# Substitutions in a nanobody against a bacterial Mur ligase-like protein

The target is a bacterial Mur ligase-like protein: MIRRKLKEIEKMAKGFNLAEEYEEIYIEGISTDSRSIKKGQLFITLIGENFNGHNFLEKAIENGAIATLWAKSEPIPPLDFPIIARCRILQLA

The starting nanobody, numbered sequentially along its chain: DVQLVESGGGLVQPGGSLRLSCAASESIAGVNRLAWYRQGPGEQRELVAVIFRYGPTIYADSVKGRFTISRDNAKNMVYLLMSNLRPEDTAVYYCNRTPNAPWGQGTQVTVSS

Modelled complex:
């Protein structure tokens, strides 16, 4: 199980947009599949030829995600939720 | 803006339990995010727990497994159930939607033998 502070995730991803109050919050695992999210996980958005993970944030939250790693090129939702924006799109291989 | 009023603080012994309440002036059913914060003596205010509209909860690592945030949309209430209290949990506790919204008076929790 991956356990990391959100501010470390932001640093590792060379990201931004994380509200200061969330910096010391730990995620307990990661997932790229919104349907298999477990409570406390970070949802990582991926983009492939016929798939855009950014369309599934609401489902990921409903299943227990507490934060997301989001491509800055996608519209950042106006949502009071921990969103780490990053410059690089993560591709589904 | 929704006014939030904290209550339920008091003096408790280490290992004890206490339930804090936060009464909202308007409906909270549509409010995406509600949170408890605390500020200890000489310290900055810190996030303690968050509850989102869809049910997910976030806890500070220092309280995880001991504190439970909940919301009762029908009663316009947010709760913080604190168990196995420690002296370091001594603080003024605040309920708020976001750190940019006006802060209430808070409720004092003192954990001391």
């Amino acid at each position: 199980m991956i356990r990391r502070k959100l501010k470390e995730i932001e640093k590792m991803a060379k990201g931004f947009n994380l509200a200061e109050e969330y910096e010391e919050i730990y995620i307990e695992g990661i997932s790229t599949d919104s349907r298999s999210i477990k409570k406390g996980q970070l949802f990582i958005t991926l983009i492939g030829e016929n798939f855009n993970g950014h369309n599934f944030l609401e489902k990921a939250i409903e299943n227990g995600a507490i934060a997301t790693l989001w491509a800055k090129s996608e519209p950042i939702p106006p949502l009071d939720f921990p969103i780490i924006a990053r410059c690089r799109i993560l591709q589904l291989a | 803006d929704v006014q939030l009023v904290e209550s339920g603080g008091g003096l408790v012994q280490p290992g004890g339990s206490l339930r804090l309440s936060c009464a909202a002036s308007e409906s909270i059913a549509g409010v995406n995010r509600l949170a408890w914060y605390r500020q200890g003596p000489g310290e900055q205010r810190e996030l303690v727990a968050v509850i989102f509209r869809y049910g997910p909860t976030i806890y500070a690592d220092s309280v995880k497994g001991r504190f439970t945030i909940s919301r009762d949309n029908a009663k316009n209430m947010v709760y913080l159930l604190m168990s196995n209290l420690r002296p370091e949990d001594t603080a003024v506790y605040y309920c708020n939607r976001t750190p940019n919204a006006p802060w209430g008076q808070g409720t004092q929790v003192t954990v001391s033998s």

All structures and effects on binding described here come from computational predictions of the interface, not from measurements.

## Trial 1: N32K/R33W/I58L

If the binder is given N32K/R33W/I58L, it is predicted to bind far worse. In the starting design, CDR1 Asn32 hydrogen-bonds to the backbone of target Asp80, while neighbouring Arg33 forms a salt bridge with target Glu21 and a hydrogen bond with Tyr22. In CDR2, Ile58 rests against target Ile25, Ile66 and Pro82.

The variant cannot be placed reliably, so its contacts are unknown. Tryptophan cannot replace the salt bridge, but any of the three substitutions could contribute. The starting design remains the parent sequence.

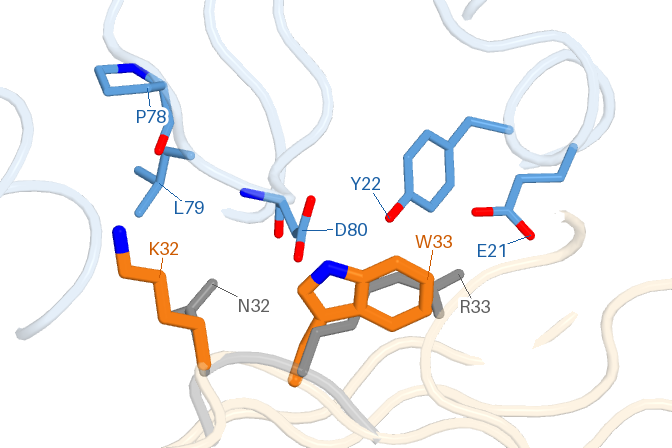
R33W and N32K overlaid on the parent pose, with old side chains gray, new ones orange, and target residues, including Glu21, Tyr22 and Asp80, blue. In every panel, a dashed line is a polar contact in that particular model; some don't hold up in repeat predictions, and the text doesn't count them.

## Trial 2: Y54E/P56D

With Y54E/P56D, the binder is expected to hold the target less firmly. Both CDR2 residues originally lie against target Ile61, and Tyr54 also hydrogen-bonds to target Glu58. No dependable pose emerges, but two carboxylates would plausibly be unwelcome beside an aliphatic side chain and an acidic helix.

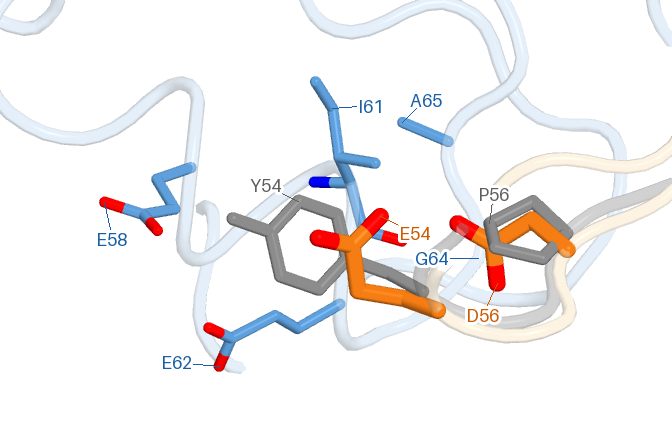
Y54E and P56D overlaid on the parent pose near target Glu58, Ile61 and Glu62.

## Trial 3: N32F/F52Y/Y54F

When N32F/F52Y/Y54F is introduced into the parent sequence, predicted binding declines sharply. The binder loses the groups that hydrogen-bond to target Asp80 and Glu58. It also gains a hydroxyl on CDR2 Phe52, whose ring sits against target Phe81 and Pro82. The new binding mode is uncertain, and these effects cannot be separated here.

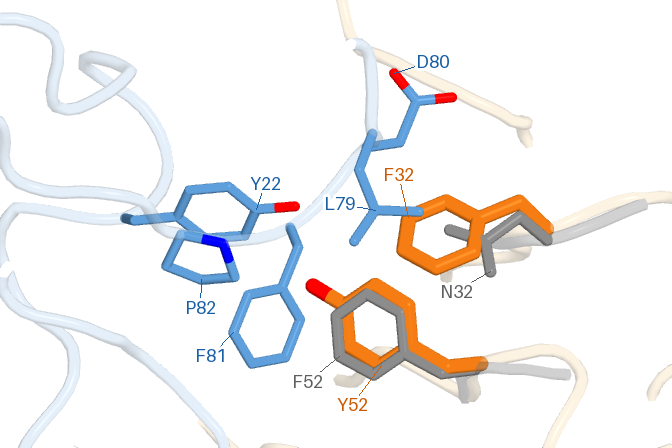
N32F and F52Y overlaid on the parent pose near target Asp80, Phe81 and Pro82.

## Trial 4: F52G/I58S

Consider F52G/I58S, which worsens computed binding. Binder Phe52 and Ile58 together cover a hydrophobic patch made of target Ile25, Ile66, Phe81 and Pro82. Glycine and serine would probably leave much of it uncovered, although there is no trustworthy pose to confirm that.

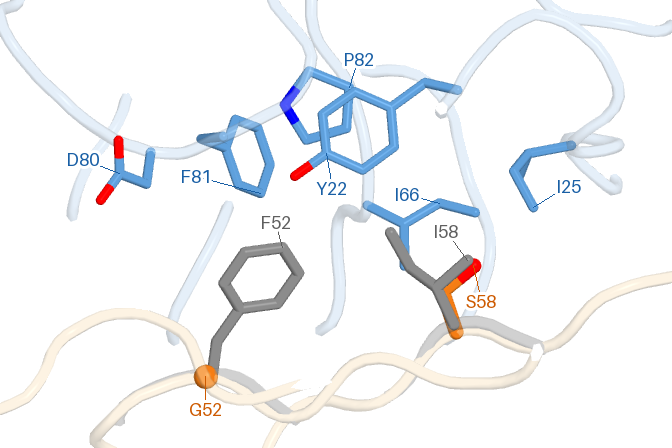
F52G and I58S overlaid on the parent pose near target Ile25, Ile66, Phe81 and Pro82.

## Trial 5: F52Y/Y54H

Given F52Y/Y54H, the binder is predicted to bind much more weakly. Both positions stay aromatic, yet the complex is no longer well defined. The added hydroxyl may suit target Phe81 and Pro82 poorly, and the shorter histidine may not reach target Glu58 as tyrosine does.

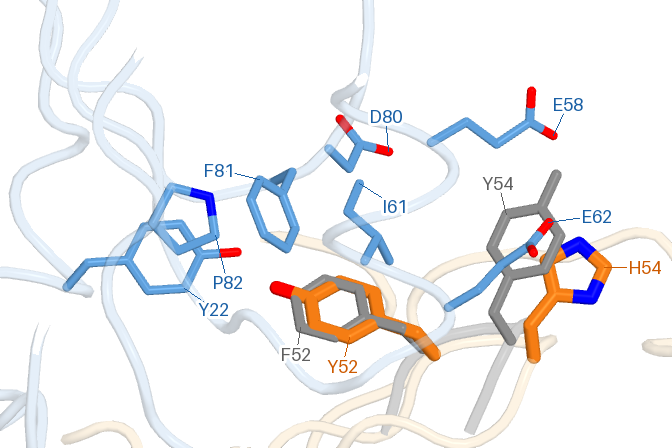
F52Y and Y54H overlaid on the parent pose near target Glu58, Ile61, Phe81 and Pro82.

## Trial 6: Y54F/I58V/P99D

With Y54F/I58V/P99D, the modelled binder holds the target far less firmly, and its placement becomes unclear. It gives up the hydroxyl that bonds to target Glu58 and a methyl group at the hydrophobic patch. CDR3 Pro99 lies against target Glu21, so aspartate there could add charge repulsion.

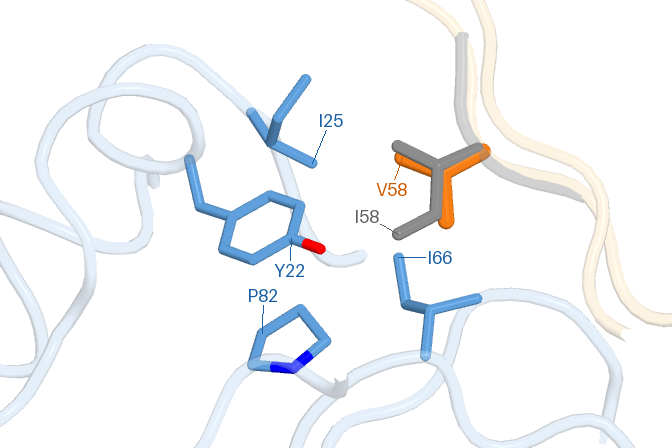
I58V overlaid on the parent pose near target Tyr22, Ile25, Ile66 and Pro82.

## Trial 7: F52Y

When F52Y alone enters the parent sequence, predicted binding falls steeply. One hydroxyl on the ring facing target Phe81 and Pro82 is enough to leave the pose unresolved. The likely inference is that this nonpolar site offers it neither room nor a hydrogen-bond partner. This substitution could by itself account for trials 3 and 5.

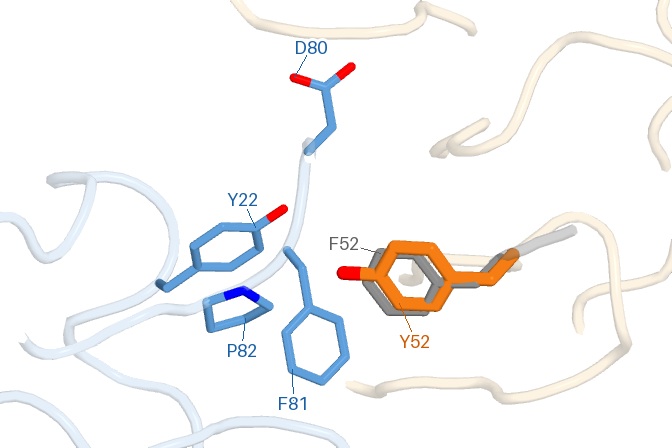
F52Y overlaid on the parent pose near target Tyr22, Asp80, Phe81 and Pro82.

## Trial 8: P56S/P99K

Consider P56S/P99K, which improves predicted binding. Where binder Pro56 leaned on target Ile61, serine hydrogen-bonds to the backbone of target Ala65. In CDR3, Lys99 only grazes target Glu21, against which the proline had rested.

The new hydrogen bond is an attractive explanation, but a positive charge near target Glu20 and Glu21 may also help, and neither substitution is tested alone. Both are carried forward in the new parent sequence.

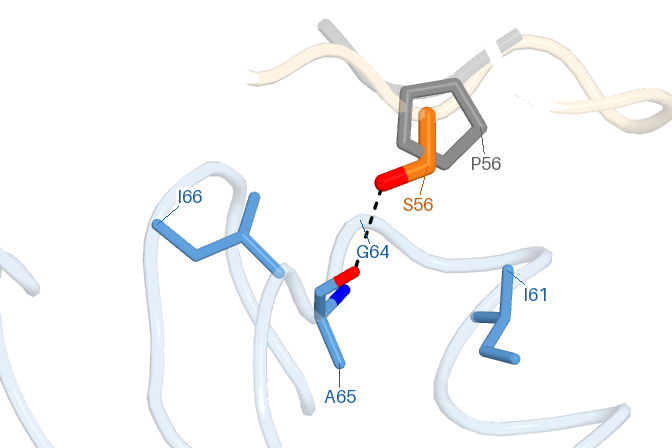
P56S beside target Ile61, Gly64, Ala65 and Ile66.

## Trial 9: R33S/R97N

If the binder receives R33S/R97N, it is expected to bind far worse. Its Arg33 now forms salt bridges with both Glu21 and Asp80 of the target and still bonds to Tyr22, whereas CDR3 Arg97 only brushes Asp80. The variant has no reliable pose. Both substitutions remove positive charge, but the richer contacts of Arg33 make it the likelier loss.

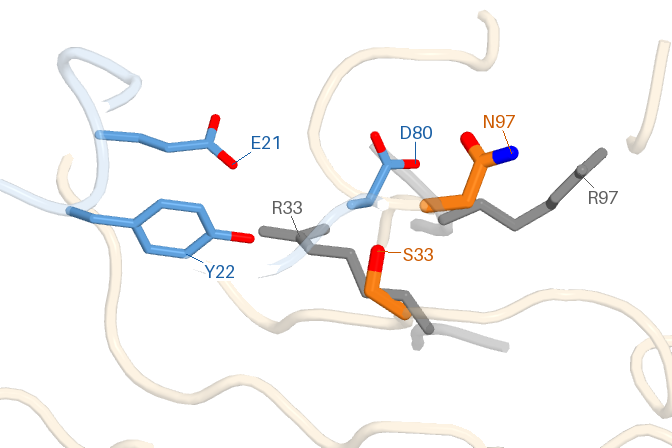
R33S and R97N with target Glu21, Tyr22 and Asp80.

## Trial 10: F52W/S56D

With F52W/S56D, the computed hold on the target is much weaker, and the new contacts cannot be assigned. Tryptophan may be too bulky for the place Phe52 occupies against target Phe81. Aspartate, unlike binder Ser56, has no hydroxyl to offer the backbone of target Ala65.

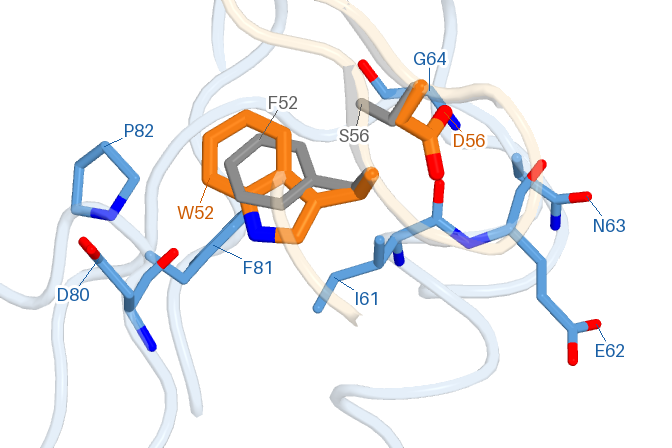
F52W and S56D overlaid on the parent pose near target Ile61, Gly64, Phe81 and Pro82.

## Trial 11: F52N

When F52N is made in the parent sequence, predicted binding drops heavily. A small polar amide replaces the ring against target Phe81, and no convincing complex results. Taken with F52Y, this suggests that the site wants both the shape and the nonpolar character of phenylalanine.

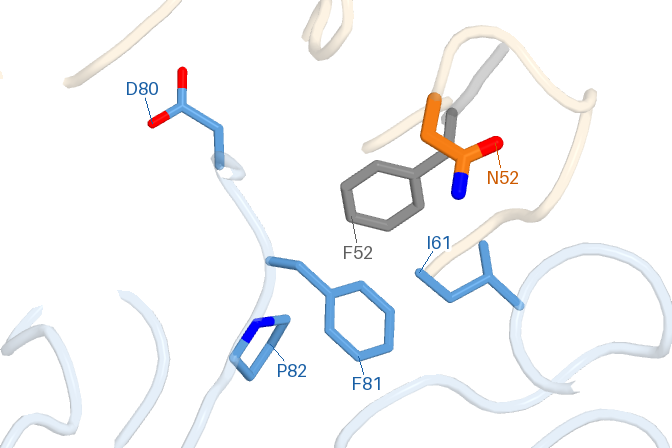
F52N with target Ile61, Asp80, Phe81 and Pro82.

## Trial 12: R33P/S56R/T57I

Consider R33P/S56R/T57I, which greatly worsens modelled binding. Proline cannot make the salt bridges of binder Arg33 and may distort CDR1, while arginine could crowd the target backbone where Ser56 bonds. Binder Thr57 has only marginal contact with target Ile66. With the variant's orientation in doubt, the share of each substitution is unknown.

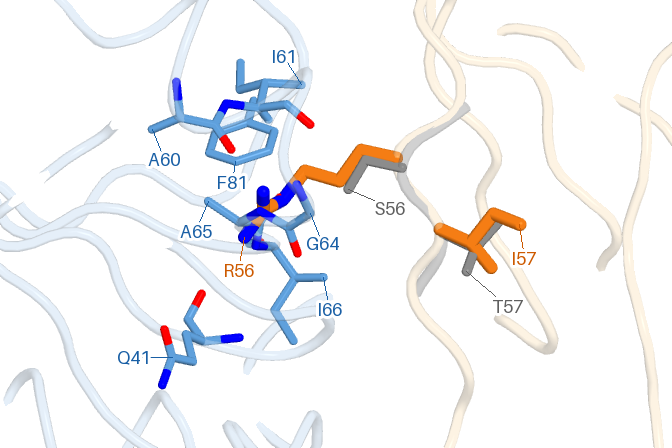
S56R and T57I overlaid on the parent pose near target Ile61, Gly64, Ala65 and Ile66.

## Trial 13: Y54N

If the binder is given Y54N, it is predicted to bind worse. In the parent sequence, Tyr54 hydrogen-bonds to target Glu58 and lies along Glu58 and Glu62. Asparagine makes only a glancing contact with target Ile61, so it seems too small or too polar to cover this helix.

Contacts also shift elsewhere. Binder Ser56 loses its bond to target Ala65, and framework Lys64 loses its salt bridge to target Glu28, which now sits near the like-charged binder Asp61. A new salt bridge from binder Lys99 to target Glu20 apparently does not compensate.

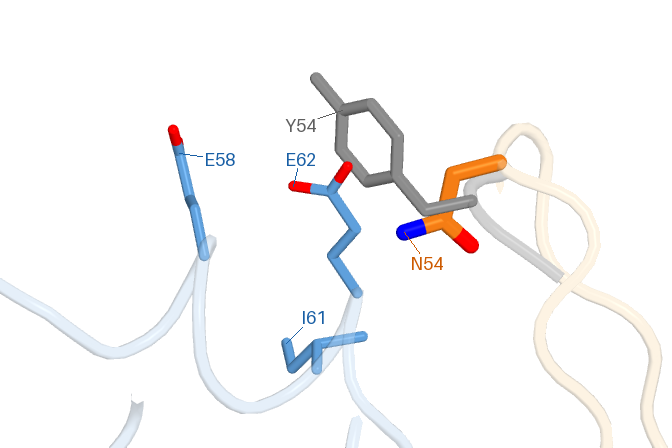
Y54N beside target Glu58, Ile61 and Glu62.

## Trial 14: R33L

With R33L, the binder is expected to hold the target far less firmly, and it has no well-determined pose. Leucine keeps some of arginine's aliphatic bulk but cannot pair with target Glu21 and Asp80 or bond to Tyr22. This single substitution points to charge and hydrogen bonding as what position 33 supplies.

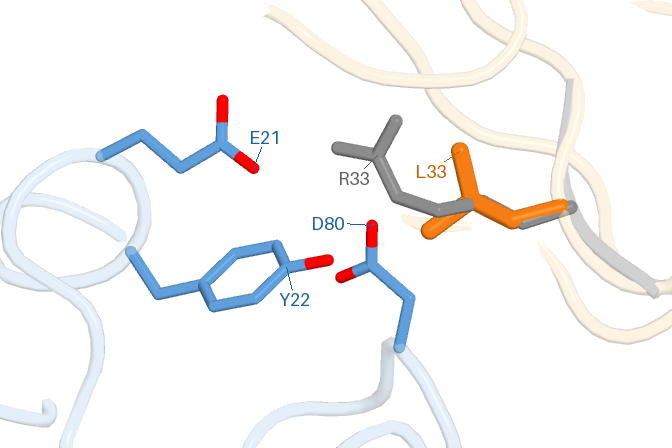
R33L overlaid on the parent pose near target Glu21, Tyr22 and Asp80.

## Trial 15: N32W

When N32W is introduced into the parent sequence, predicted binding improves. Binder Asn32 at this stage rests only on target Leu79. Tryptophan spreads across target Ile61, Leu79 and Asp80 and hydrogen-bonds to the Asp80 backbone, while binder Ser56 moves its backbone bond from target Ala65 to Ile61.

The indole probably helps by spanning the space between the target's helix and loop with a broad surface that can also donate a hydrogen bond. N32W joins the parent sequence.

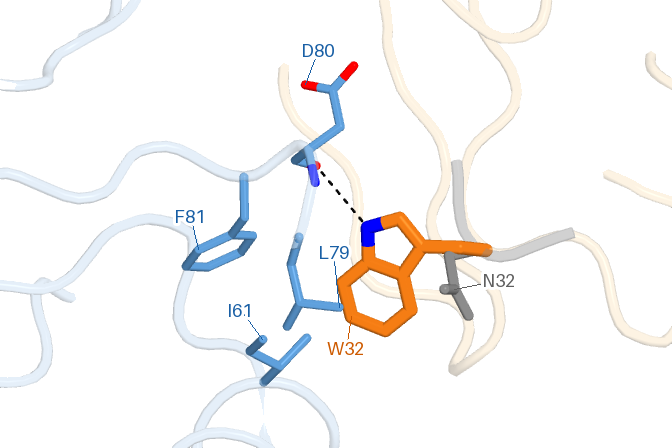
N32W beside target Ile61, Leu79, Asp80 and Phe81.

## Trial 16: R53K/Y54L/I58T

Consider R53K/Y54L/I58T, which makes computed binding much worse. Binder Arg53 scarcely reaches target Glu58, and lysine keeps its charge. Leucine gives up the hydrogen bond of Tyr54 to that glutamate, while threonine brings a hydroxyl to the patch of target Ile25, Ile66 and Pro82. That last mismatch is a plausible cause, but it is not isolated, and the pose is too uncertain to check.

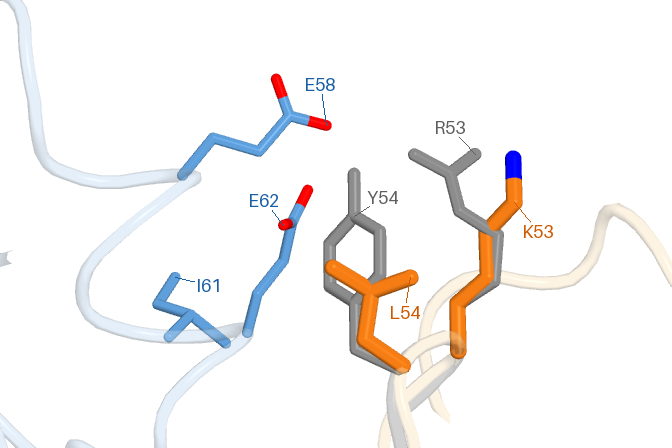
Y54L and R53K overlaid on the parent pose near target Glu58, Ile61 and Glu62.

## Trial 17: R33W/R53P/S56Y

Given R33W/R53P/S56Y, the binder is predicted to bind far more weakly, with no settled placement on the target. Position 33 again loses the charge that pairs with target Glu21 and Asp80. Proline may also strain CDR2, and tyrosine may not fit where binder Ser56 approaches the backbone of target Ile61.

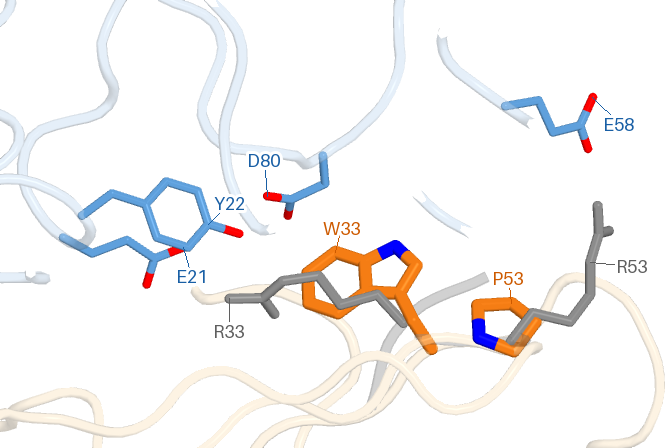
R33W and R53P overlaid on the parent pose near target Glu21, Tyr22, Glu58 and Asp80.

## Trial 18: R33K/Y54L/Y59F

With R33K/Y54L/Y59F, the binder is predicted to hold the target far more firmly. Its Lys33 keeps arginine's salt bridges to target Glu21 and Asp80 and the bond to Tyr22. Binder Leu54 loses the hydrogen bond to target Glu58 but lies against Ile61 as well as Glu58 and Glu62. Binder Phe59, like the tyrosine before it, hardly meets target Ile25. Nearby, binder Ser56 settles against target Ile61 and Gly64 and returns its backbone bond to Ala65.

Closer seating of CDR2 may explain the gain, though no single substitution can take the credit. Since leucine is accommodated here, the loss in trial 16 probably involves its companions there. All three substitutions are kept.

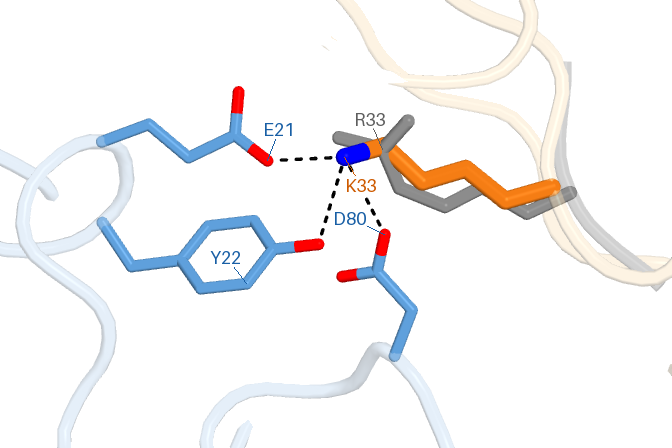
R33K beside target Glu21, Tyr22 and Asp80.

## The resulting design and what the target wants

The best design carries N32W/R33K/Y54L/P56S/Y59F/P99K. Its interface is modelled with confidence, and it is predicted to bind far better than the starting nanobody.

Final sequence: DVQLVESGGGLVQPGGSLRLSCAASESIAGVWKLAWYRQGPGEQRELVAVIFRLGSTIFADSVKGRFTISRDNAKNMVYLLMSNLRPEDTAVYYCNRTKNAPWGQGTQVTVSS

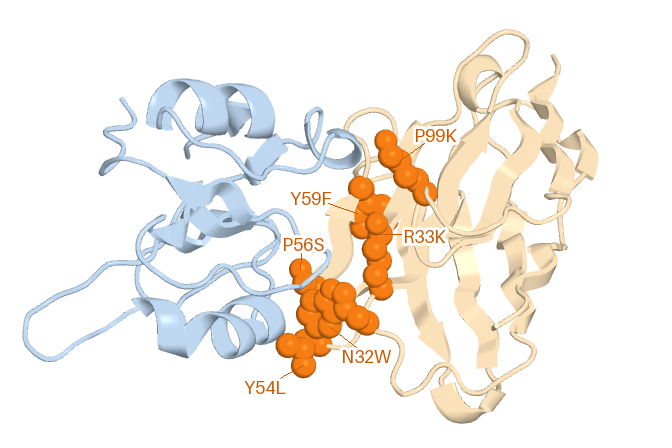
The whole final complex, with the target pale blue, the binder pale orange, and side chains that differ from the start as orange spheres.

The predictions favor a positive charge, lysine or arginine, at binder position 33 between target Glu21 and Asp80, with tryptophan at 32 covering target Ile61 and the Leu79 to Phe81 loop. In CDR2 they favor phenylalanine at 52 against target Phe81, a side chain such as leucine at 54 that covers the helix, and a small hydrogen-bonding serine at 56. Binder Ile58 appears to suit the hydrophobic patch, though it is only ever changed alongside other residues.

Around this core, the favored design pairs binder Lys99 with target Glu20. It also keeps the untested framework contacts of Tyr37, Leu47, Asp61 and Lys64 with target Glu21, Tyr22, Arg3 and Glu28, respectively.

The predictions argue most clearly against removing the charge at binder position 33, replacing Phe52 even with tyrosine, or putting asparagine at 54. On the weaker evidence of combined substitutions, they also disfavor acidic residues at 54, 56 and 99, bulky ones at 56, and smaller or polar ones at 58.